Interviewer: The target is a phosphopantetheine-binding protein from Mycobacteriales.

Target sequence: MADRGGVPPPVFTPTRYRPPHTPTEHIIADTFAEVLGLDRVGLDDNFFTLGGDSLLATRATTRLQLALNTEIPIRTLFDTPTVTDLANHLH

Starting minibinder: SRKEIEEFGEKQAKLMARNYKELGWTAEQSTSNFKELLKVVEEYLKRKGKSEEEIELAKKIMREILKEYLEKLRAQ

Predicted complex (target, then binder):
């Protein structure tokens, strides 16, 4: 692998990108991407594998509960950490 | 209105304190995550066009609720 002067990408387990489809999935995916500093987050990407931690989880759940007008406990993000799983939990 | 801002701040702080209790976080973890909550709430209220006075009122209420929670946590 040729050495490059750029910043290396975040360490995470790669998955195939599956784009969001529903409005709720779009809001969740966009929120995860913004909080994690990524260009995009797909339906099967795990927030914590992509570099999320407790502080970022607070940021994400707070933004989501304000945007979606629903309570999102931080535990819910730990239990359903992908875009699709969180979207399914929120109905 | 002032009442609406106070109710909003109270709701946000109480929801987060419930998270801290459910997760069993220490006073230190709770304080660190509360600072992040304040940043998000401030950004949100700015986007909603709230004045600086309204934003500071919400944050004041939220800090008071956190202080009460931490005092109870340390007393136990």
């Amino acid at each position: 692998m040729a050495d490059r002067g750029g910043v290396p990408p975040p360490v995470f387990t790669p998955t195939r990108y599956r784009p969001p489809h529903t409005p709720t999935e779009h809001i969740i995916a966009d929120t995860f991407a913004e909080v994690l500093g990524l260009d995009r987050v797909g339906l099967d990407d795990n927030f914590f594998t992509l570099g999320g931690d407790s502080l970022l989880a607070t940021r994400a759940t707070t933004r989501l509960q304000l945007a979606l007008n629903t309570e999102i406990p931080i535990r819910t993000l730990f239990d359903t950490p992908t875009v699709t799983d969180l979207a399914n939990h929120l109905h | 209105s002032r009442k609406e801002i106070e109710e909003f701040g109270e709701k946000q702080a109480k929801l987060m304190a419930r998270n801290y209790k459910e997760l069993g976080w220490t006073a230190e973890q709770s304080t660190s995550n509360f600072k992040e909550l304040l940043k998000v709430v401030e950004e949100y209220l700015k986007r909603k066009g709230k004045s600086e006075e309204e934003i500071e009122l919400a944050k004041k209420i939220m800090r008071e609720i956190l202080k009460e929670y931490l005092e109870k946590l340390r007393a136990q």

All structures and binding outcomes here are computed, with nothing measured at the bench.

The first step is Asn19Phe, in binder helix 1. Asn19 rests against the target's Pro73 and Ile74 and hydrogen-bonds to the Ile74 backbone. What happens?

Designer: It is a large predicted loss, with no reliable bound arrangement. Phenylalanine cannot make that hydrogen bond, and its ring is probably too bulky so near the target's backbone.

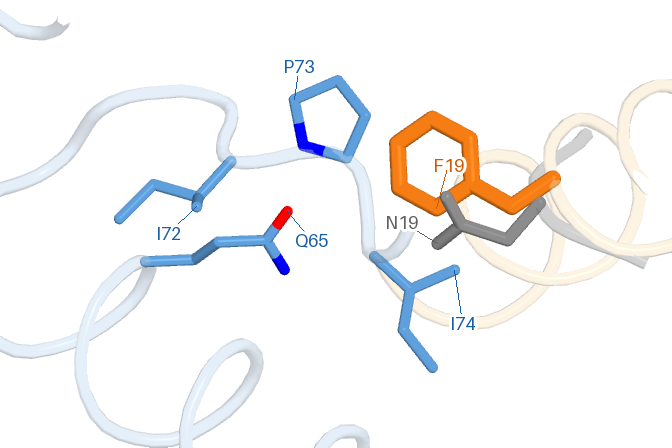
Asn19Phe, with the old side chain gray, the new one orange, and target residues Gln65, Ile72, Pro73 and Ile74 blue. Here and below, any dashes link polar atoms that lie close in one sampled model; the text follows the consensus of the predictions, so the two can differ.

Interviewer: And Asn19Tyr, replacing the same amide beside target Ile74?

Designer: It underperforms badly in silico, and the binder's placement is uncertain. Tyrosine can hydrogen-bond, but its hydroxyl likely sits too far out to stand in for the short amide.

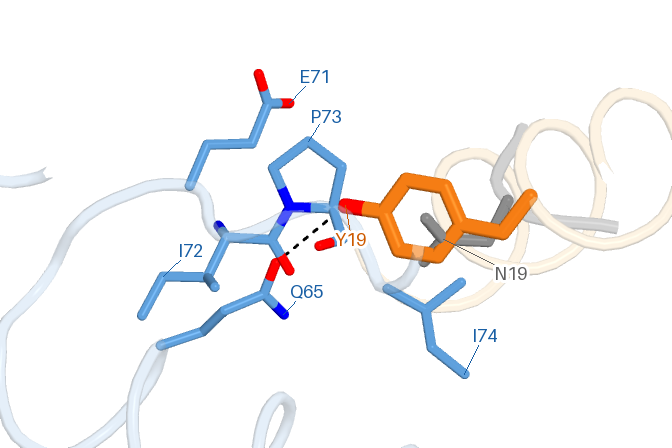
Asn19Tyr beside target Gln65 and Glu71 through Ile74.

Interviewer: What about Glu22Arg/Tyr44Phe? Glu22, in helix 1, forms a salt bridge with target Arg75, and Tyr44, in helix 2, touches target Leu66.

Designer: The pair comes out far behind in the prediction, without a credible complex. Placing one arginine beside another may turn attraction into repulsion, though this step cannot separate the edits.

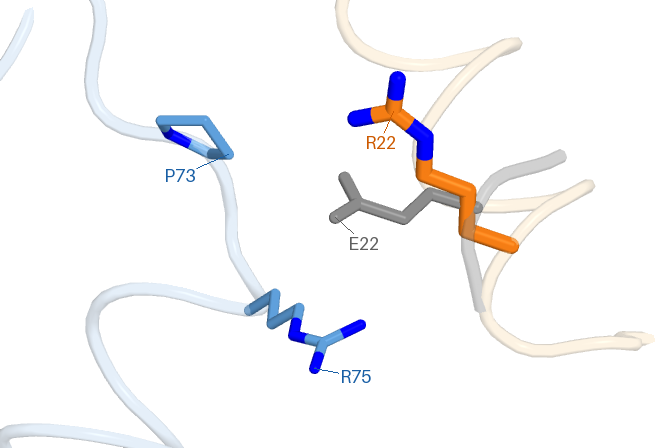
Glu22Arg near target Pro73 and Arg75.

Interviewer: Next is Leu23Lys/Tyr44His. Leu23, in helix 1, lies against target Ile74 and Phe78, while Tyr44 meets target Leu66.

Designer: This is expected to hurt greatly, and no clear binding mode emerges. Burying a charged lysine against hydrophobic residues is a plausible cost, but the histidine could also contribute.

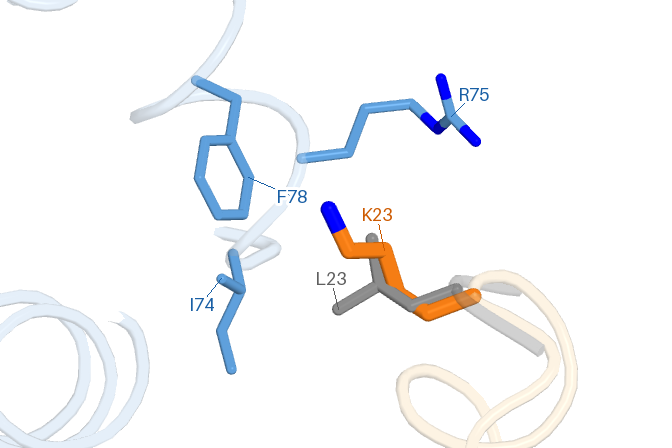
Leu23Lys, overlaid on the parent's pose, with target Ile74, Arg75 and Phe78.

Interviewer: How does Asn19Phe/Glu22Arg fare, changing the partners of the target's Ile74 backbone and Arg75 together?

Designer: The predicted effect is strongly negative, and the docking is unresolved. Asn19Phe does that alone, and the arginine offers no rescue. The starting design is still the parent.

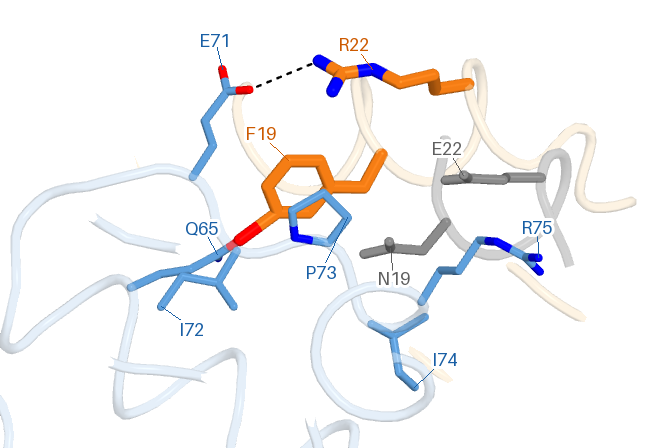
Asn19Phe/Glu22Arg with target Gln65 and Glu71 through Arg75.

Interviewer: Glu36Leu is in helix 2, where the glutamate forms a salt bridge with target Arg59. What follows?

Designer: It outperforms the parent in silico and is carried forward. Leu36 only grazes Arg59, but other contacts shift. Binder Leu15, Leu23 and Trp25 pick up target Pro73, Ser54 and Leu55, respectively, while binder Met16, Asn19 and Trp25 let go of target Thr58, Pro73 and Ile74. The binder may settle more comfortably, though these contacts do not clearly explain the gain.

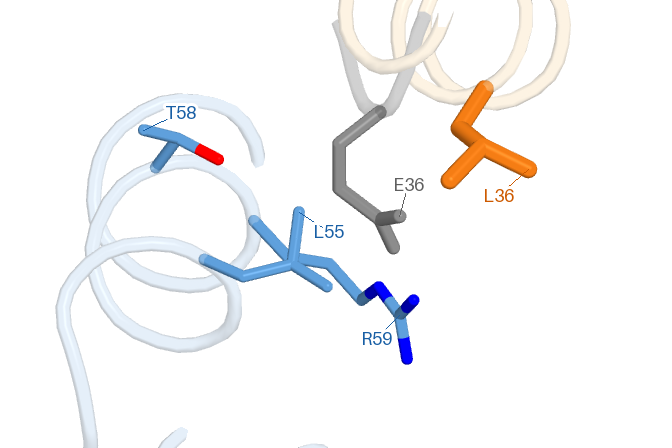
Glu36Leu with target Leu55, Thr58 and Arg59.

Interviewer: In this parent, Val40 in helix 2 touches target Arg63. What does Val40Asn do?

Designer: It brings a large predicted loss and leaves no dependable complex. The position probably needs a nonpolar group against the arginine's hydrocarbon stem, and asparagine is both polar and a poor helix former.

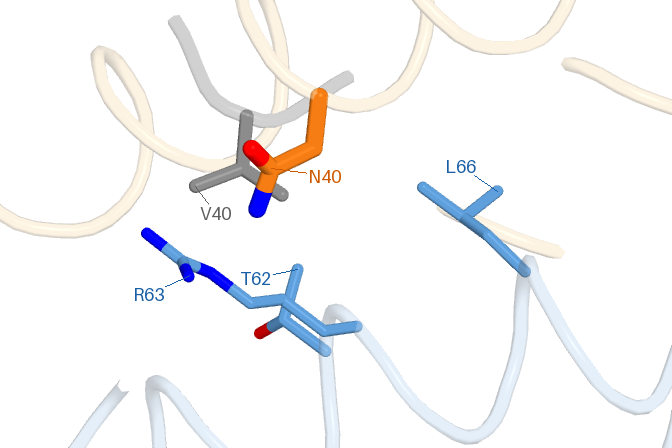
Val40Asn facing target Thr62, Arg63 and Leu66.

Interviewer: And Trp25Thr? This tryptophan, in the binder's loop, covers target Ser54, Leu55 and Thr58.

Designer: That comes out far behind in the prediction, with no settled position on the target. Threonine is presumably too small to cover the surface that the double ring spans.

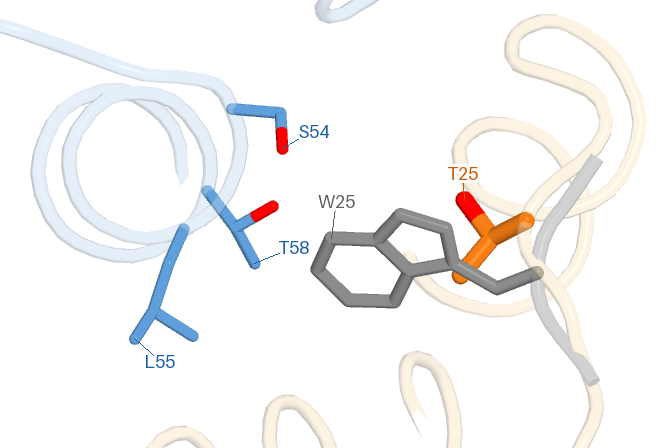
Trp25Thr beside target Ser54, Leu55 and Thr58.

Interviewer: Phe8Tyr adds a hydroxyl to a helix 1 ring that contacts target Leu66. How does it compare?

Designer: It is expected to hurt severely, and the binder cannot be placed with confidence. The hydroxyl may crowd its neighbors or become buried without a hydrogen-bond partner.

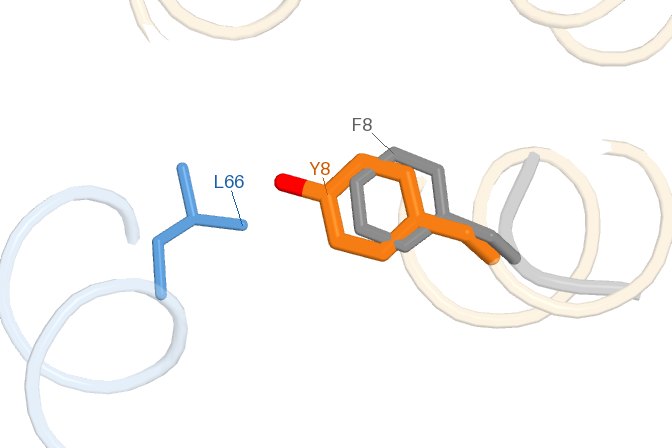
Phe8Tyr, overlaid on the parent's pose, with target Leu66.

Interviewer: Now Lys11Arg/Val40Ile. Lys11, in helix 1, leans on target Glu71, and Val40 on target Arg63.

Designer: The predicted effect is positive, so both edits join Glu36Leu in the parent. Arg11 hardly reaches Glu71, whereas Ile40 contacts target Arg59, Thr62 and Arg63. Binder Leu23 loses target Ser54. Isoleucine's extra carbon plausibly fills the space better, but neither edit is tested alone.

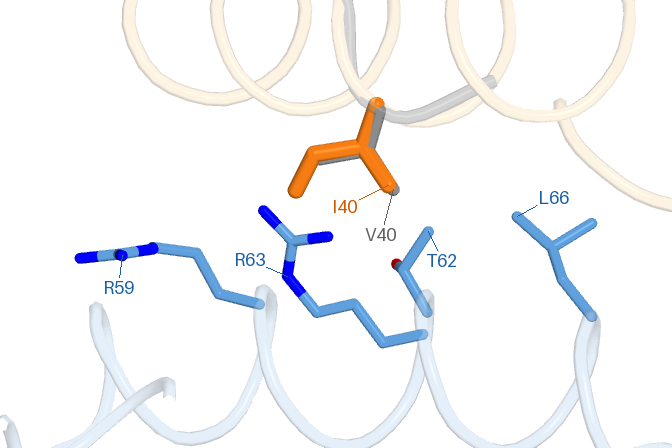
Val40Ile among target Arg59, Thr62, Arg63 and Leu66.

Interviewer: What about Tyr44His by itself, at the contact with target Leu66?

Designer: The prediction is essentially level, and the parent keeps tyrosine. Histidine still meets Leu66, so a smaller ring seems sufficient. This points toward the lysine as the trouble in Leu23Lys/Tyr44His, although the parent differs.

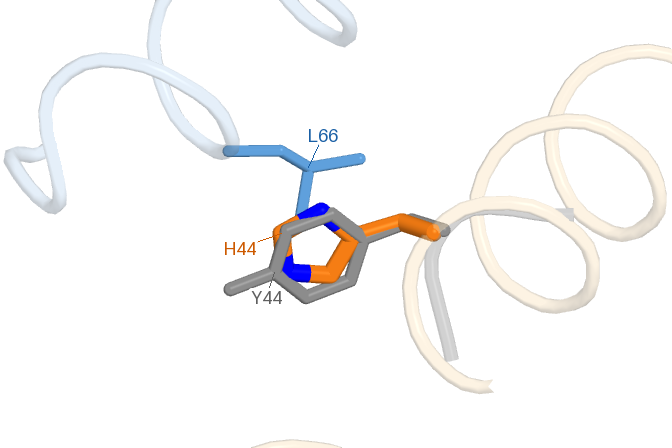
Tyr44His next to target Leu66.

Interviewer: Asn33Tyr/Val41Leu changes two residues in helix 2. Asn33 touches and hydrogen-bonds to target Thr58, while Val41 just brushes target Thr62 and Leu66.

Designer: The variant underperforms by a wide margin in silico, yielding no trustworthy interface. A large ring may not fit where the small amide meets Thr58, though the leucine's share is unknown.

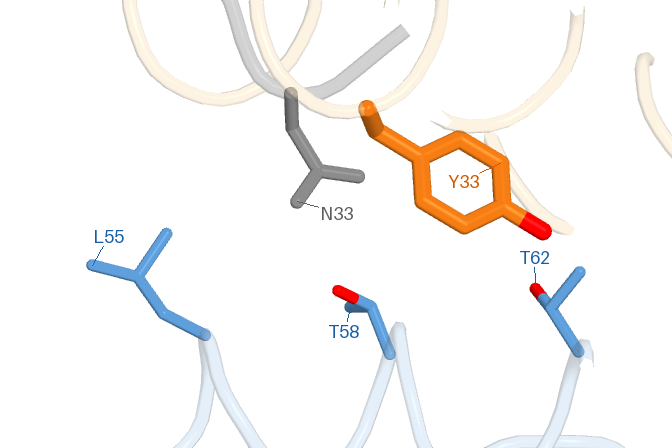
Asn33Tyr, overlaid on the parent's pose, with target Leu55, Thr58 and Thr62.

Interviewer: And Leu15Ser/Tyr44Phe? Leu15, in helix 1, sits against target Glu71 and Pro73, and Tyr44 against target Leu66.

Designer: That is a large predicted loss. Ser15 keeps Glu71 and hydrogen-bonds to target Gln65 but gives up Pro73, while Phe44 retains Leu66. Binder Leu36 gains target Arg59, and binder Leu37 trades Arg59 for target Thr62. My inference is that the new hydrogen bond cannot replace leucine's nonpolar bulk, though Tyr44Phe may matter too.

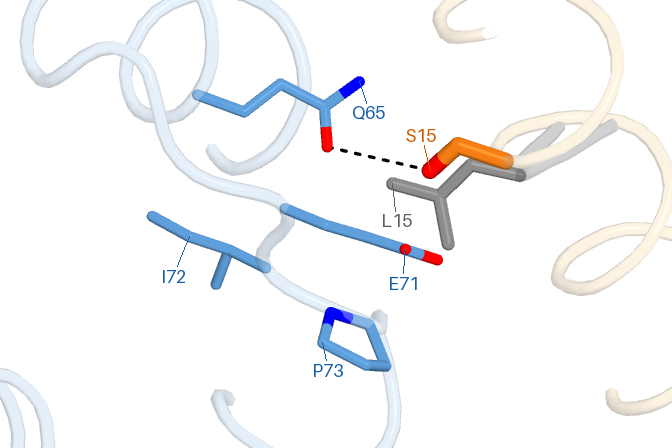
Leu15Ser with target Gln65, Glu71, Ile72 and Pro73.

Interviewer: Take Gln12Val/Val41Ile. Gln12, in helix 1, hydrogen-bonds to target Gln65, and Val41 lies at the fringe of target Thr62 and Leu66.

Designer: It comes out far behind the parent in the prediction. Val12 scarcely reaches Gln65, while Ile41 now rests on Leu66. Binder Leu23 and Leu37 gain target Ser54 and Thr62, but binder Glu22 and Asn33 lose their packing against target Ile74 and Thr58. The missing Gln65 hydrogen bond may outweigh the added contacts, or the larger residue at 41 may nudge the helices out of place.

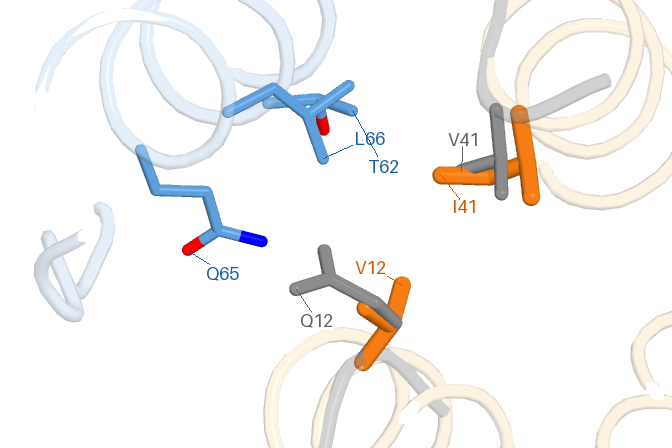
Gln12Val/Val41Ile near target Thr62, Gln65 and Leu66.

Interviewer: What of Asn19Met/Val41Asn? Asn19 holds the target's Ile74 backbone, and Val41 has those same glancing contacts.

Designer: The predicted effect is negative, though less so than with the rings at 19. Met19 lies against target Thr58, Thr61 and Ile74 without the hydrogen bond, Asn41 stays peripheral, and binder Leu15 loses target Pro73. A flexible chain seems easier to accommodate than a ring, yet probably cannot replace the amide. Asn41 may add its own cost.

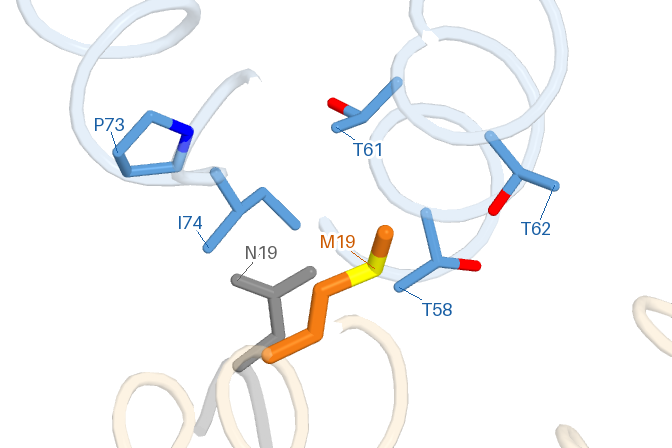
Asn19Met among target Thr58, Thr61, Thr62, Pro73 and Ile74.

Interviewer: Leu23Phe puts an aromatic ring where leucine meets target Ile74 and Phe78. How does that go?

Designer: It is expected to hurt a great deal, and no convincing complex forms. Since phenylalanine is also hydrophobic, size and shape likely matter at this patch.

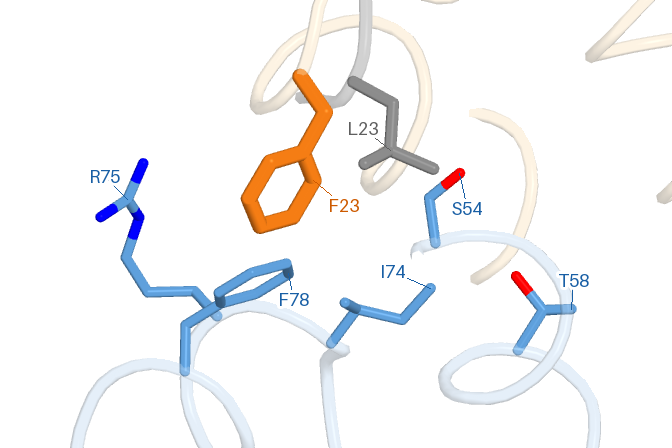
Leu23Phe with target Ser54, Thr58, Ile74, Arg75 and Phe78.

Interviewer: And Glu22Arg alone? In the current parent, Glu22 touches target Ile74.

Designer: It underperforms sharply in silico, leaving the binding mode undefined. This parent lacks the salt bridge to target Arg75, so breaking it cannot be the explanation. A longer, positive side chain near Arg75 is a likelier cause, and fits both earlier pairs containing this edit.

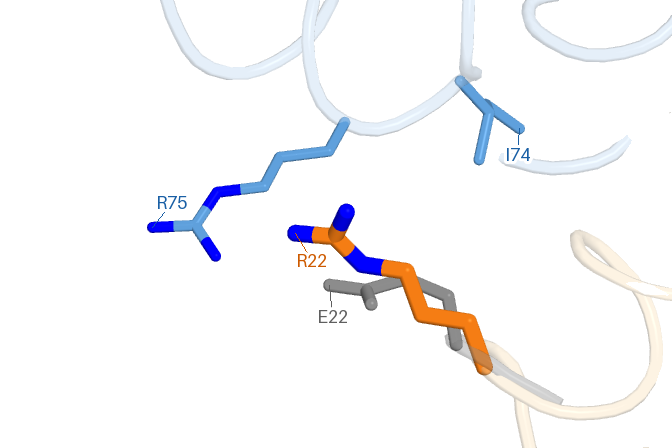
Glu22Arg beside target Ile74 and Arg75.

Interviewer: How about Phe8Leu/Trp25Phe? Phe8 contacts target Leu66, and Trp25 spans target Ser54, Leu55 and Thr58.

Designer: The result is a predicted loss. Leu8 still reaches Leu66, but Phe25 has no consistent contact with the target. Binder Arg11 gains a hydrogen bond to target Asn69, and binder Gln12 meets Leu66. Meanwhile, binder Arg47 approaches the like-charged target Arg63, and binder Leu15 and Asn33 lose packing against target Pro73 and Thr58. Losing tryptophan's broad surface is a reasonable explanation, consistent with Trp25Thr, though the two edits are not separated.

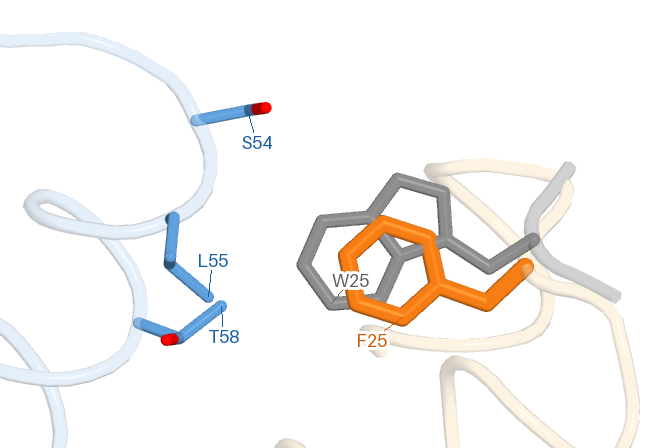
Trp25Phe near target Ser54, Leu55 and Thr58.

Interviewer: Which design is best overall?

Designer: The one carrying Lys11Arg/Glu36Leu/Val40Ile, which comes out far ahead of the start in the prediction and has a confidently modelled interface.

Its sequence: SRKEIEEFGERQAKLMARNYKELGWTAEQSTSNFKLLLKIVEEYLKRKGKSEEEIELAKKIMREILKEYLEKLRAQ

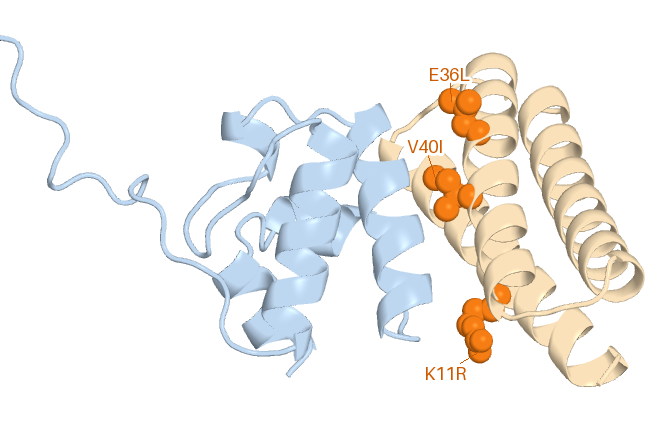
The whole final complex, with the target pale blue, the binder pale orange, and the Lys11Arg/Glu36Leu/Val40Ile side chains as orange spheres.

Interviewer: So what does this target want from a binder?

Designer: The predictions favor closely fitted nonpolar side chains: binder Phe8 on target Leu66, Leu15 on target Glu71 and Pro73, Leu23 on target Ile74 and Phe78, and Trp25 across target Ser54, Leu55 and Thr58. In helix 2, Leu37 and Ile40 cover the target helix from Thr58 to Arg63, and leucine at 36 is preferred to a salt-bridging glutamate.

They also favor keeping three binder amides that make hydrogen bonds: Asn19 to the target's Ile74 backbone, Gln12 to its Gln65, and Asn33 to its Thr58. The evidence is firmest for Asn19, since the others change only in pairs. Binder Arg18 keeps a salt bridge to target Glu71 but is untested, and position 44 accepts histidine as well as tyrosine.

On the binder, the predictions argue against rings at 19 or 23, a hydroxyl on the ring at 8, arginine at 22, a smaller residue at 25, and a small polar side chain at 40 or, probably, at 15.